User: An arginine sits between two leucines on a short helix of this target, a GRAM domain-containing protein from Bacteroidota. How does the starting minibinder meet it?

Target: MIFDSTYIDKKTEKELNALLGKSFGLRDRLRMGGVGSHRMVIDKASIGFTSILSKATGIVYGSMELRPTGILLHFNVKNTNYSWAVPFYRLTVYQSDYFSIHANGEFISFRKDKNFIRNKAFLNKMVERRNTLVQSASMYTSA

Binder: NDFFDLFEDDFTYESIIKKLKKIRKESKNKSQMIKEAEELIYKYFKKNGGSKYWQNITEKELMKFLKEIQQ

Here is the predicted structure of the unmutated complex.
């Protein structure tokens, strides 16, 4: 789900909550040490982002927000905020010279630079939370 | 030993709760309490690898939380 997030109406908010769970409350955010990432440089993206990213005249930054059952990937082009909602059960992480988020045949790749490295704690939280959900689904086959 | 001079302090959940309780007790008025608490919480998020960019704290949410951390 890729959408203009400059103004989030009630209908979109309901869809996000159903897909990802509600935003974490303040107590949970404090216990988790925050739920948003520092911004990172978007290096590449799949065809579903082409019409949006073609409007950019320079570097595009993205950041991530944790939700109970997924993530929101936020980026800005000109004066418009865009978001990509990715539930954990659809999320694939690909790590090579770049860090990529994949879901539903789409992807966004981030440059592994100084900005990316600052997000080690956030990325560990994201991976751990996803793995816990996958682990729960497969506990039938483990001791 | 200024409590808000923190470049040497651990920013843990327990320490931020203590600092928030002190702000609640010592602030002159509601407006200043909200301002000080918000600044502290956003600094805490930033130091722990988070960003406030997508994580606004409403005044209502903050006031509810400050009441809930009573001893």
């Amino acid at each position: 789900m890729i959408f203009d997030s400059t103004y989030i109406d009630k209908k979109t908010e309901k869809e996000l909550n159903a897909l990802l769970g509600k935003s974490f409350g303040l107590r949970d955010r404090l216990r988790m040490g925050g739920v948003g990432s520092h911004r990172m440089v978007i290096d590449k993206a799949s065809i579903g982002f082409t019409s949006i990213l073609s409007k950019a005249t320079g570097i595009v930054y993205g950041s991530m927000e944790l939700r109970p059952t997924g993530i929101l990937l936020h980026f800005n082009v000109k004066n418009t905020n865009y978001s990509w909602a990715v539930p954990f059960y659809r999320l694939t992480v690909y790590q090579s010279d770049y860090f990529s988020i994949h879901a539903n045949g789409e992807f966004i790749s981030f440059r592994k630079d100084k900005n990316f490295i600052r997000n080690k704690a956030f990325l560990n939280k994201m991976v751990e939370r996803r793995n816990t959900l996958v682990q729960s689904a497969s506990m039938y086959t483990s001791a | 030993n200024d409590f808000f001079d923190l470049f040497e302090d651990d920013f843990t959940y327990e320490s931020i709760i203590k600092k928030l309780k002190k702000i609640r007790k010592e602030s002159k008025n509601k407006s200043q309490m909200i301002k000080e608490a918000e600044e502290l919480i956003y600094k805490y998020f930033k130091k722990n690898g988070g960003s406030k960019y997508w994580q606004n704290i409403t005044e209502k949410e903050l006031m509810k939380f400050l009441k809930e951390i009573q001893q």

Model: That arginine, R29, forms a salt bridge with binder E61. The nearby target leucines, L26 and L30, are covered by binder I41, F45 and F65, and the site continues into the target's loop from G33 to H38. All structures and outcomes here are computed predictions, not laboratory measurements.

User: What comes of the binder swaps Q55→N, I57→L and E61→F?

Model: Q55 hydrogen-bonds to target R29 and V35, while I57 and the salt-bridging E61 touch target L26. The model rates this variant far less likely to bind. It finds no reliable placement, perhaps because phenylalanine crowds the helix.

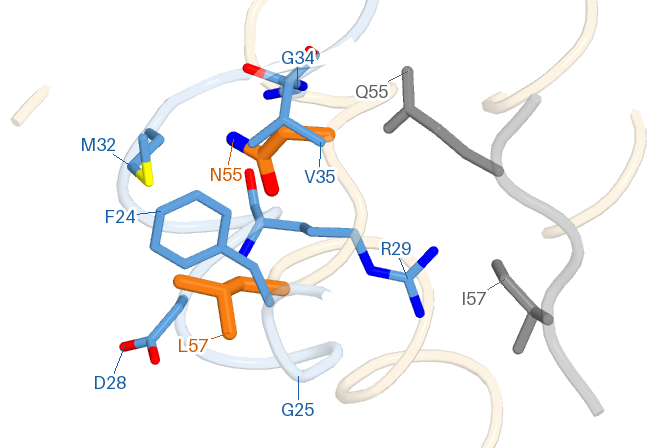
Q55→N and I57→L overlaid on the earlier pose near target R29 and V35, with old side chains gray, new ones orange and target residues blue. In every panel, a dashed line is a polar contact in that particular model; the discussion ignores those that don't recur across predictions.

User: And S51→P, Y53→D and F65→Y?

Model: S51 grazes target S37, Y53 has no steady partner, and F65 covers target L26, R27 and L30. Predicted binding becomes more likely, making this the current lead. D53 now hydrogen-bonds to target R29 and the backbone of V35 and G36, while the other two keep their contacts. Aspartate may suit the loop's exposed backbone, though no swap is isolated.

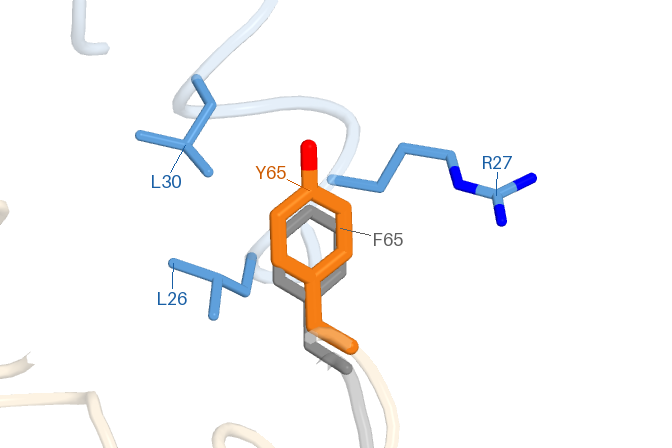
F65→Y beside target L26, R27 and L30.

User: What about F45→Y, G49→E and D53→V?

Model: F45 rests against target L26, R29, L30 and G34, G49 skims the target loop, and D53 bonds to it. Binding is far less likely, by the model. No dependable pose emerges; a buried hydroxyl, a crowded turn or the missing aspartate could each be responsible.

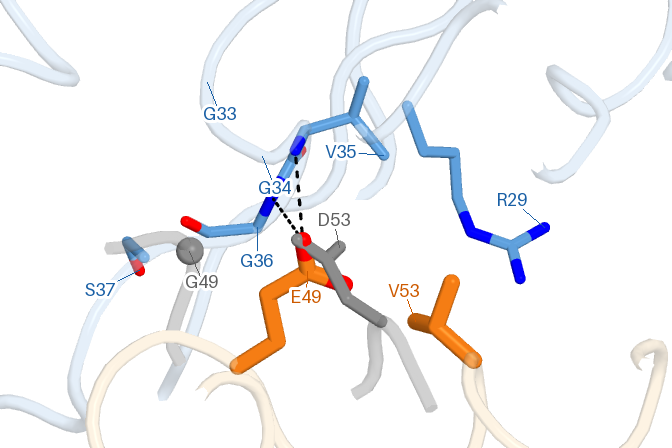
D53→V and G49→E near target R29 and G33 through S37.

User: How do F3→M and Y13→A fare?

Model: F3 has no lasting target contact, while Y13 lies against target L30 and R31. The predicted chance of binding falls steeply, and the binder has no settled position. Alanine probably leaves that end of the helix uncovered, although F3 might matter to the fold.

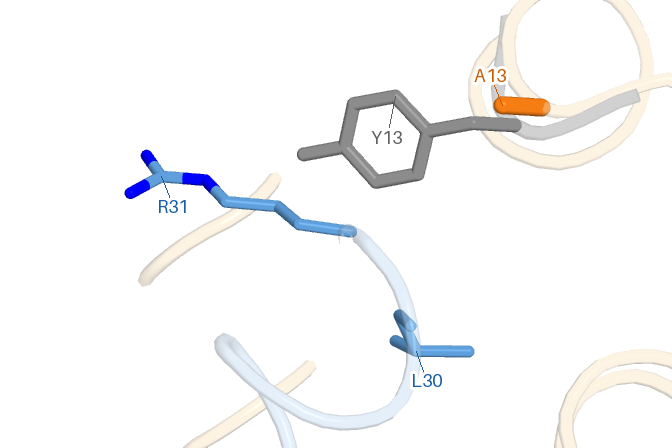
Y13→A overlaid on the earlier pose by target L30 and R31.

User: What happens with S15→A and L62→V?

Model: S15 has no steady target partner, and L62 only brushes target L26. The model finds this design more likely to bind, and it becomes the current lead. Neither residue gains a contact, and binder I57 leaves L26, so the contacts don't explain the improvement.

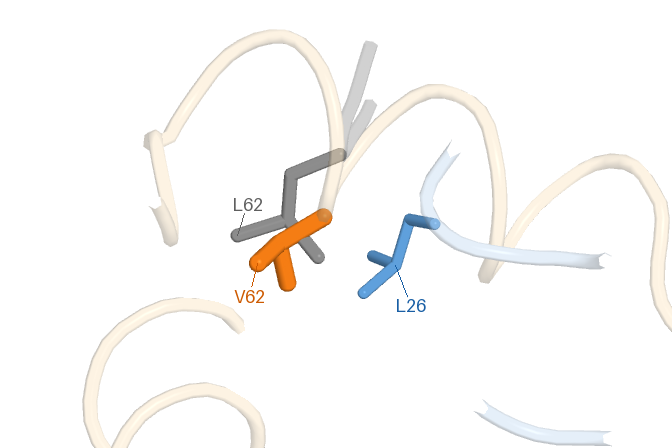
L62→V next to target L26.

User: And Y13→Q with Y65→W?

Model: Y13 touches target L30 and R31, and Y65 covers target L26, R27 and L30. This pair is less likely to bind, by the model. W65 keeps the same partners; Q13 bonds to R31's backbone but loses L30. Glutamine may cover leucine poorly, or tryptophan may be too bulky.

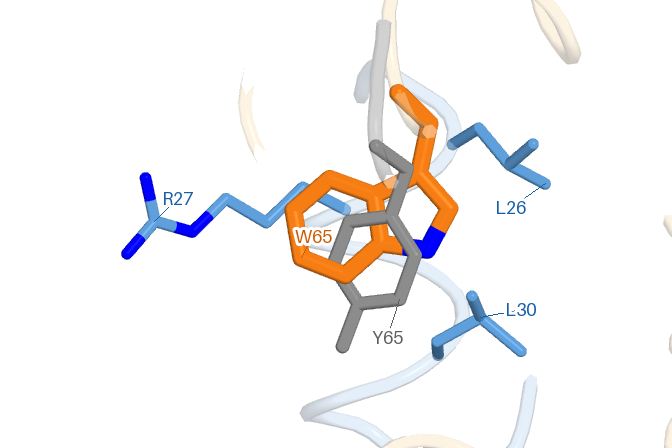
Y65→W against target L26, R27 and L30.

User: What does a round of K52→R and Y65→L bring?

Model: K52 leans on target H74, and Y65 on the target helix. The modelled likelihood of binding rises, so the current lead takes both swaps. Both keep their partners, while binder Y13 gains a hydrogen bond to target R27 and binder I41 loses target L30. The smaller leucine may give R27 room to reach Y13.

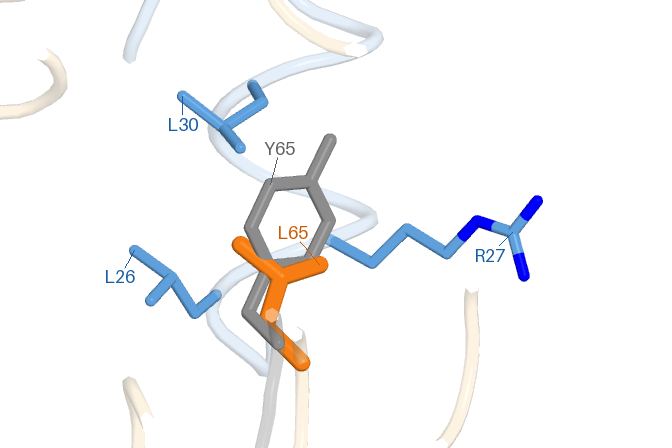
Y65→L beside target L26, R27 and L30.

User: How about R52→Q and L65→F?

Model: R52 touches target H74, and L65 meets target L26, R27 and L30. The prediction turns to less likely binding. Those contacts persist and Q52 adds target E65, but binder Y13 loses R27 and binder W54 loses target H38. A ring at binder position 65 may keep Y13 and R27 apart.

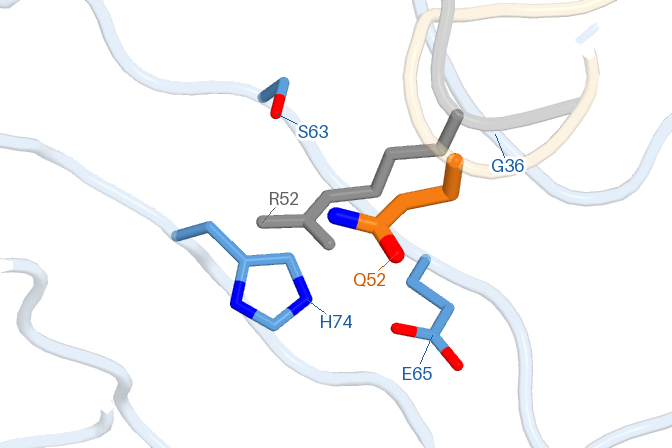
R52→Q near target S63, E65 and H74.

User: And D53→S with I69→S?

Model: D53 holds target R29 and G34 through G36, while I69 just reaches target R27. The model makes binding far less likely. S53 keeps the hydrogen bonds but no longer nestles against V35, a small change for such a drop. Aspartate's charge may matter, or I69 may support the fold.

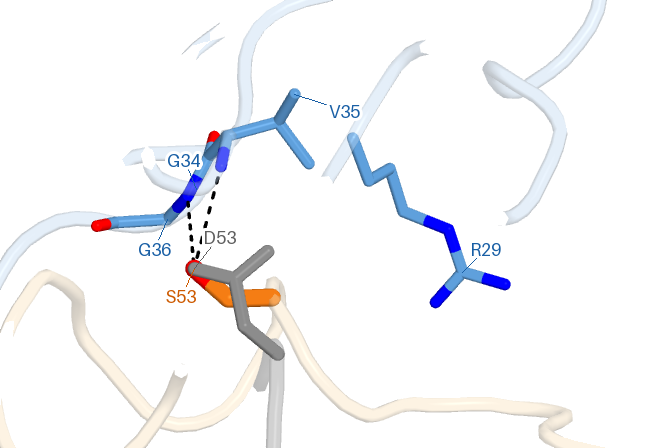
D53→S by target R29, G34, V35 and G36.

User: What follows from Y13→Q and G50→T?

Model: Y13 contacts target R27, L30 and R31, and G50 shares a backbone hydrogen bond with target G36. Computed prospects of binding drop sharply. Q13 loses R27, while T50 presses against the loop without that backbone bond. A side chain at position 50 plausibly holds the backbones apart.

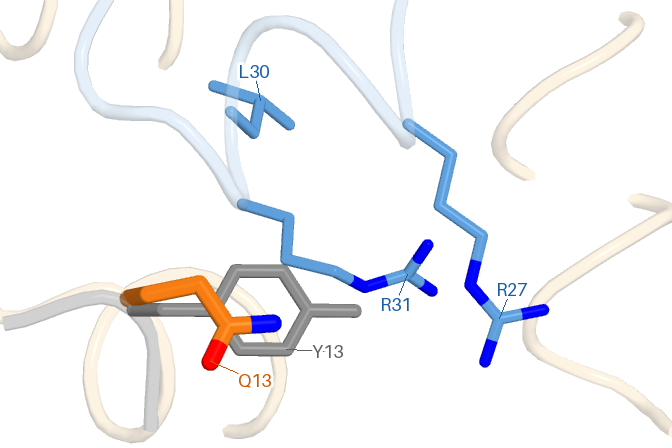
Y13→Q alongside target R27, L30 and R31.

User: What of D53→E and E61→S?

Model: D53 grips the target loop, and E61 touches target L26 while pairing with R29. This variant is far less likely to bind, the model says. S61 retains only L26, and E53 takes over the salt bridge while keeping the loop bonds. Binder G49 and W54 lose target H38, suggesting that the longer glutamate displaces its neighbours.

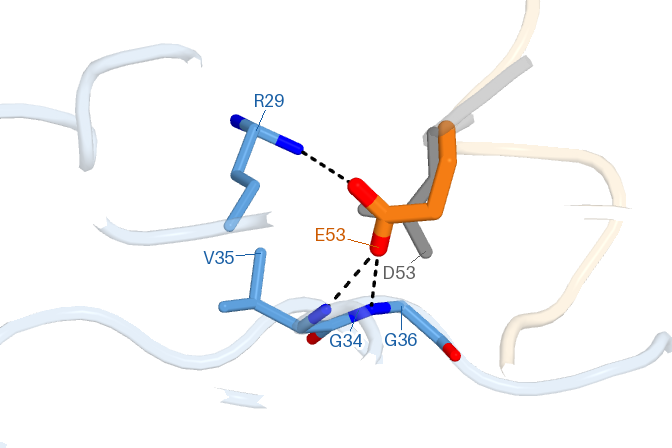
D53→E near target R29 and G34 through G36.

User: And I41→R with E68→Q?

Model: I41 sits against target L26, and E68 grazes target R27. Binding becomes much less likely in the prediction, with no trustworthy pose. Putting a charge into the hydrophobic patch seems the likelier cause, though the swaps aren't separated.

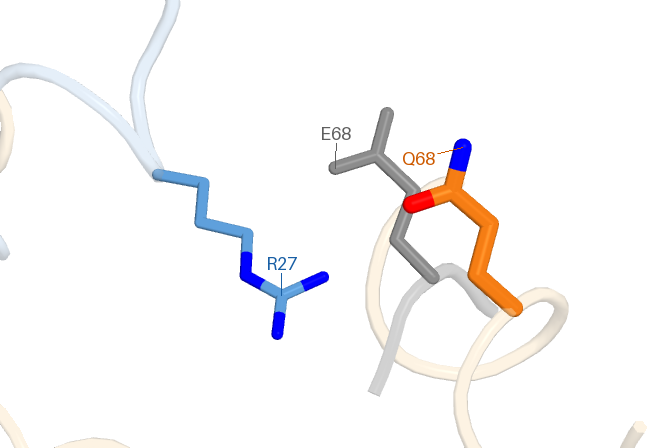
E68→Q overlaid on the earlier pose near target R27.

User: How does the round with G49→T and G50→W go?

Model: These glycines bond through their backbones to target H38 and G36, respectively. By the model, the chance of binding plunges. T49 touches target G34 and W50 touches target S37 and H38, but both hydrogen bonds vanish. This turn probably needs glycine's small size and flexibility.

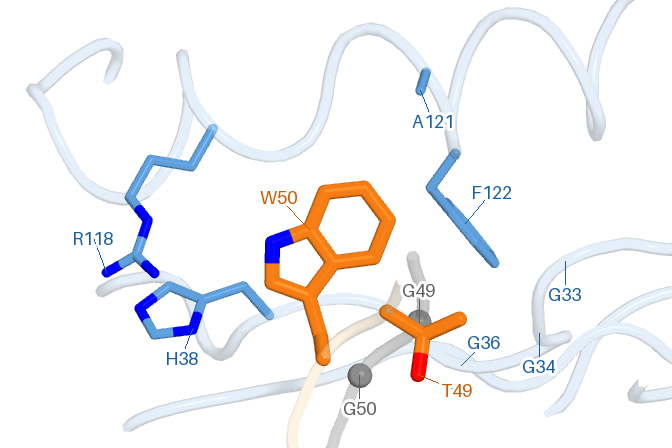
G50→W and G49→T near target G34, G36 and H38.

User: What about N48→L and D53→V?

Model: N48 touches target G33, and D53 binds along the same loop. The pair is predicted to be far less likely to bind. L48 keeps G33, but the binder shifts and V53 has no stable contact, presumably because valine's side chain cannot accept hydrogen bonds.

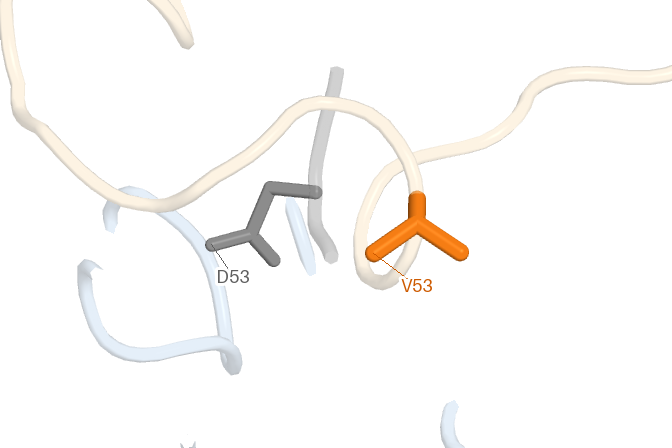
D53→V, with the old binder overlaid on the new pose.

User: And P51→G, R52→Q and L65→F?

Model: P51 rests on target H38, R52 on target H74, and L65 on the target helix. The model judges binding less likely. G51 gains a backbone bond to target S37 and Q52 adds target E65, but binder Y13 and W54 again lose target R27 and H38. Glycine apparently fails to offset the other two swaps.

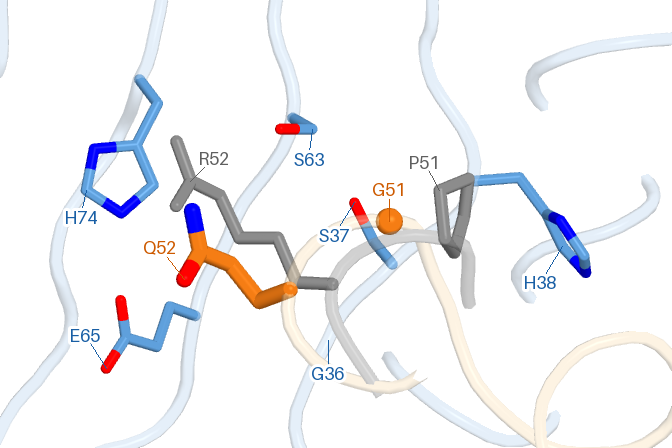
R52→Q and P51→G near target S37, H38, E65 and H74.

User: What do R52→L and E61→I do?

Model: R52 contacts target H74, and E61 contacts target L26 and R29. Predicted binding is about as likely as before, so the current lead stays. L52 moves to target E65, and I61 keeps L26 without the salt bridge. That bridge seems dispensable here, perhaps because isoleucine fits well against leucine.

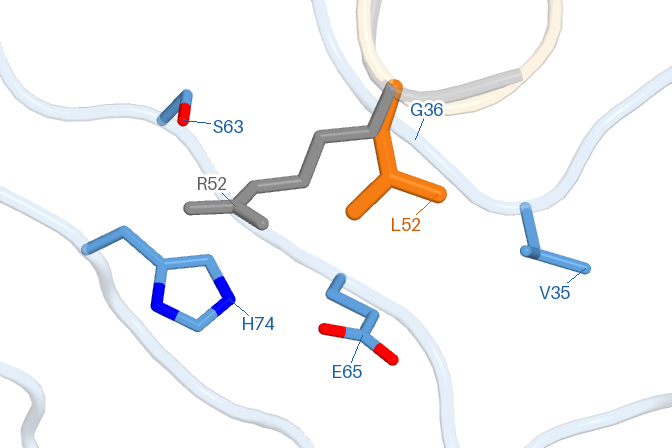
R52→L beside target S63, E65 and H74.

User: And P51→Q with R52→H?

Model: The old residues lie against target H38 and H74, respectively. The model sees essentially no change in the likelihood of binding, and the current lead stands. Q51 bonds to target S37 and touches H38, R39 and S63, while H52 bonds to target E65. This edge appears to accept alternative contacts without rewarding them.

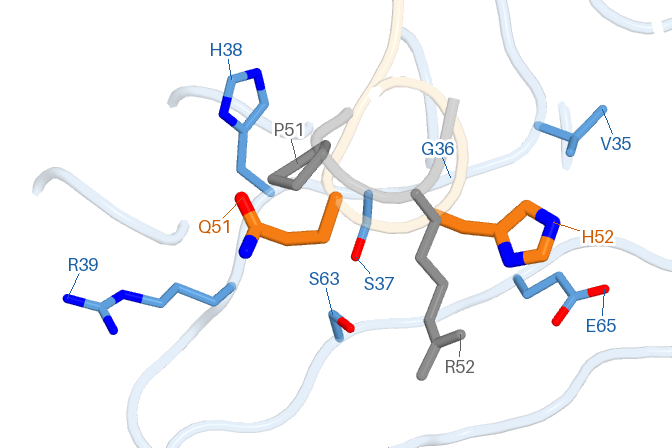
R52→H and P51→Q near target S37, H38, R39 and E65.

User: Which design is best overall?

Model: The one from round seven, which the model rates far more likely to bind than the start, with a confidently predicted interface. It carries S15→A, S51→P, K52→R, Y53→D, L62→V and F65→L.

Sequence: NDFFDLFEDDFTYEAIIKKLKKIRKESKNKSQMIKEAEELIYKYFKKNGGPRDWQNITEKEVMKLLKEIQQ

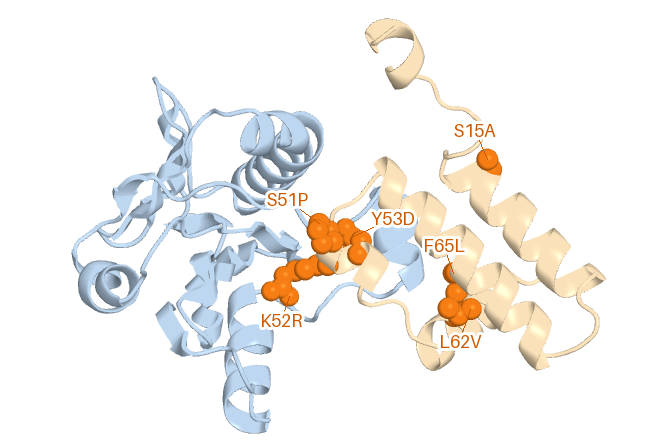
The whole final complex, with the target pale blue, the binder pale orange and side chains that differ from the start as orange spheres.

User: What does this target want from a binder?

Model: Since the swaps come in groups, individual preferences are inferences. Over target L26 and L30, the predictions favor hydrophobic cover from binder I41, Y44, F45 and L65, with Y13 also bonding to target R27. Along the target loop, they favor binder glycines at 49 and 50 for backbone hydrogen bonds and a short, acidic aspartate at 53. Binder positions 51 and 52 tolerate some variety, and 61 can be glutamate or isoleucine. The predictions disfavor designs that put a charge at 41, remove the ring at 13, restore a ring at 65, add side chains to the glycine turn or replace D53.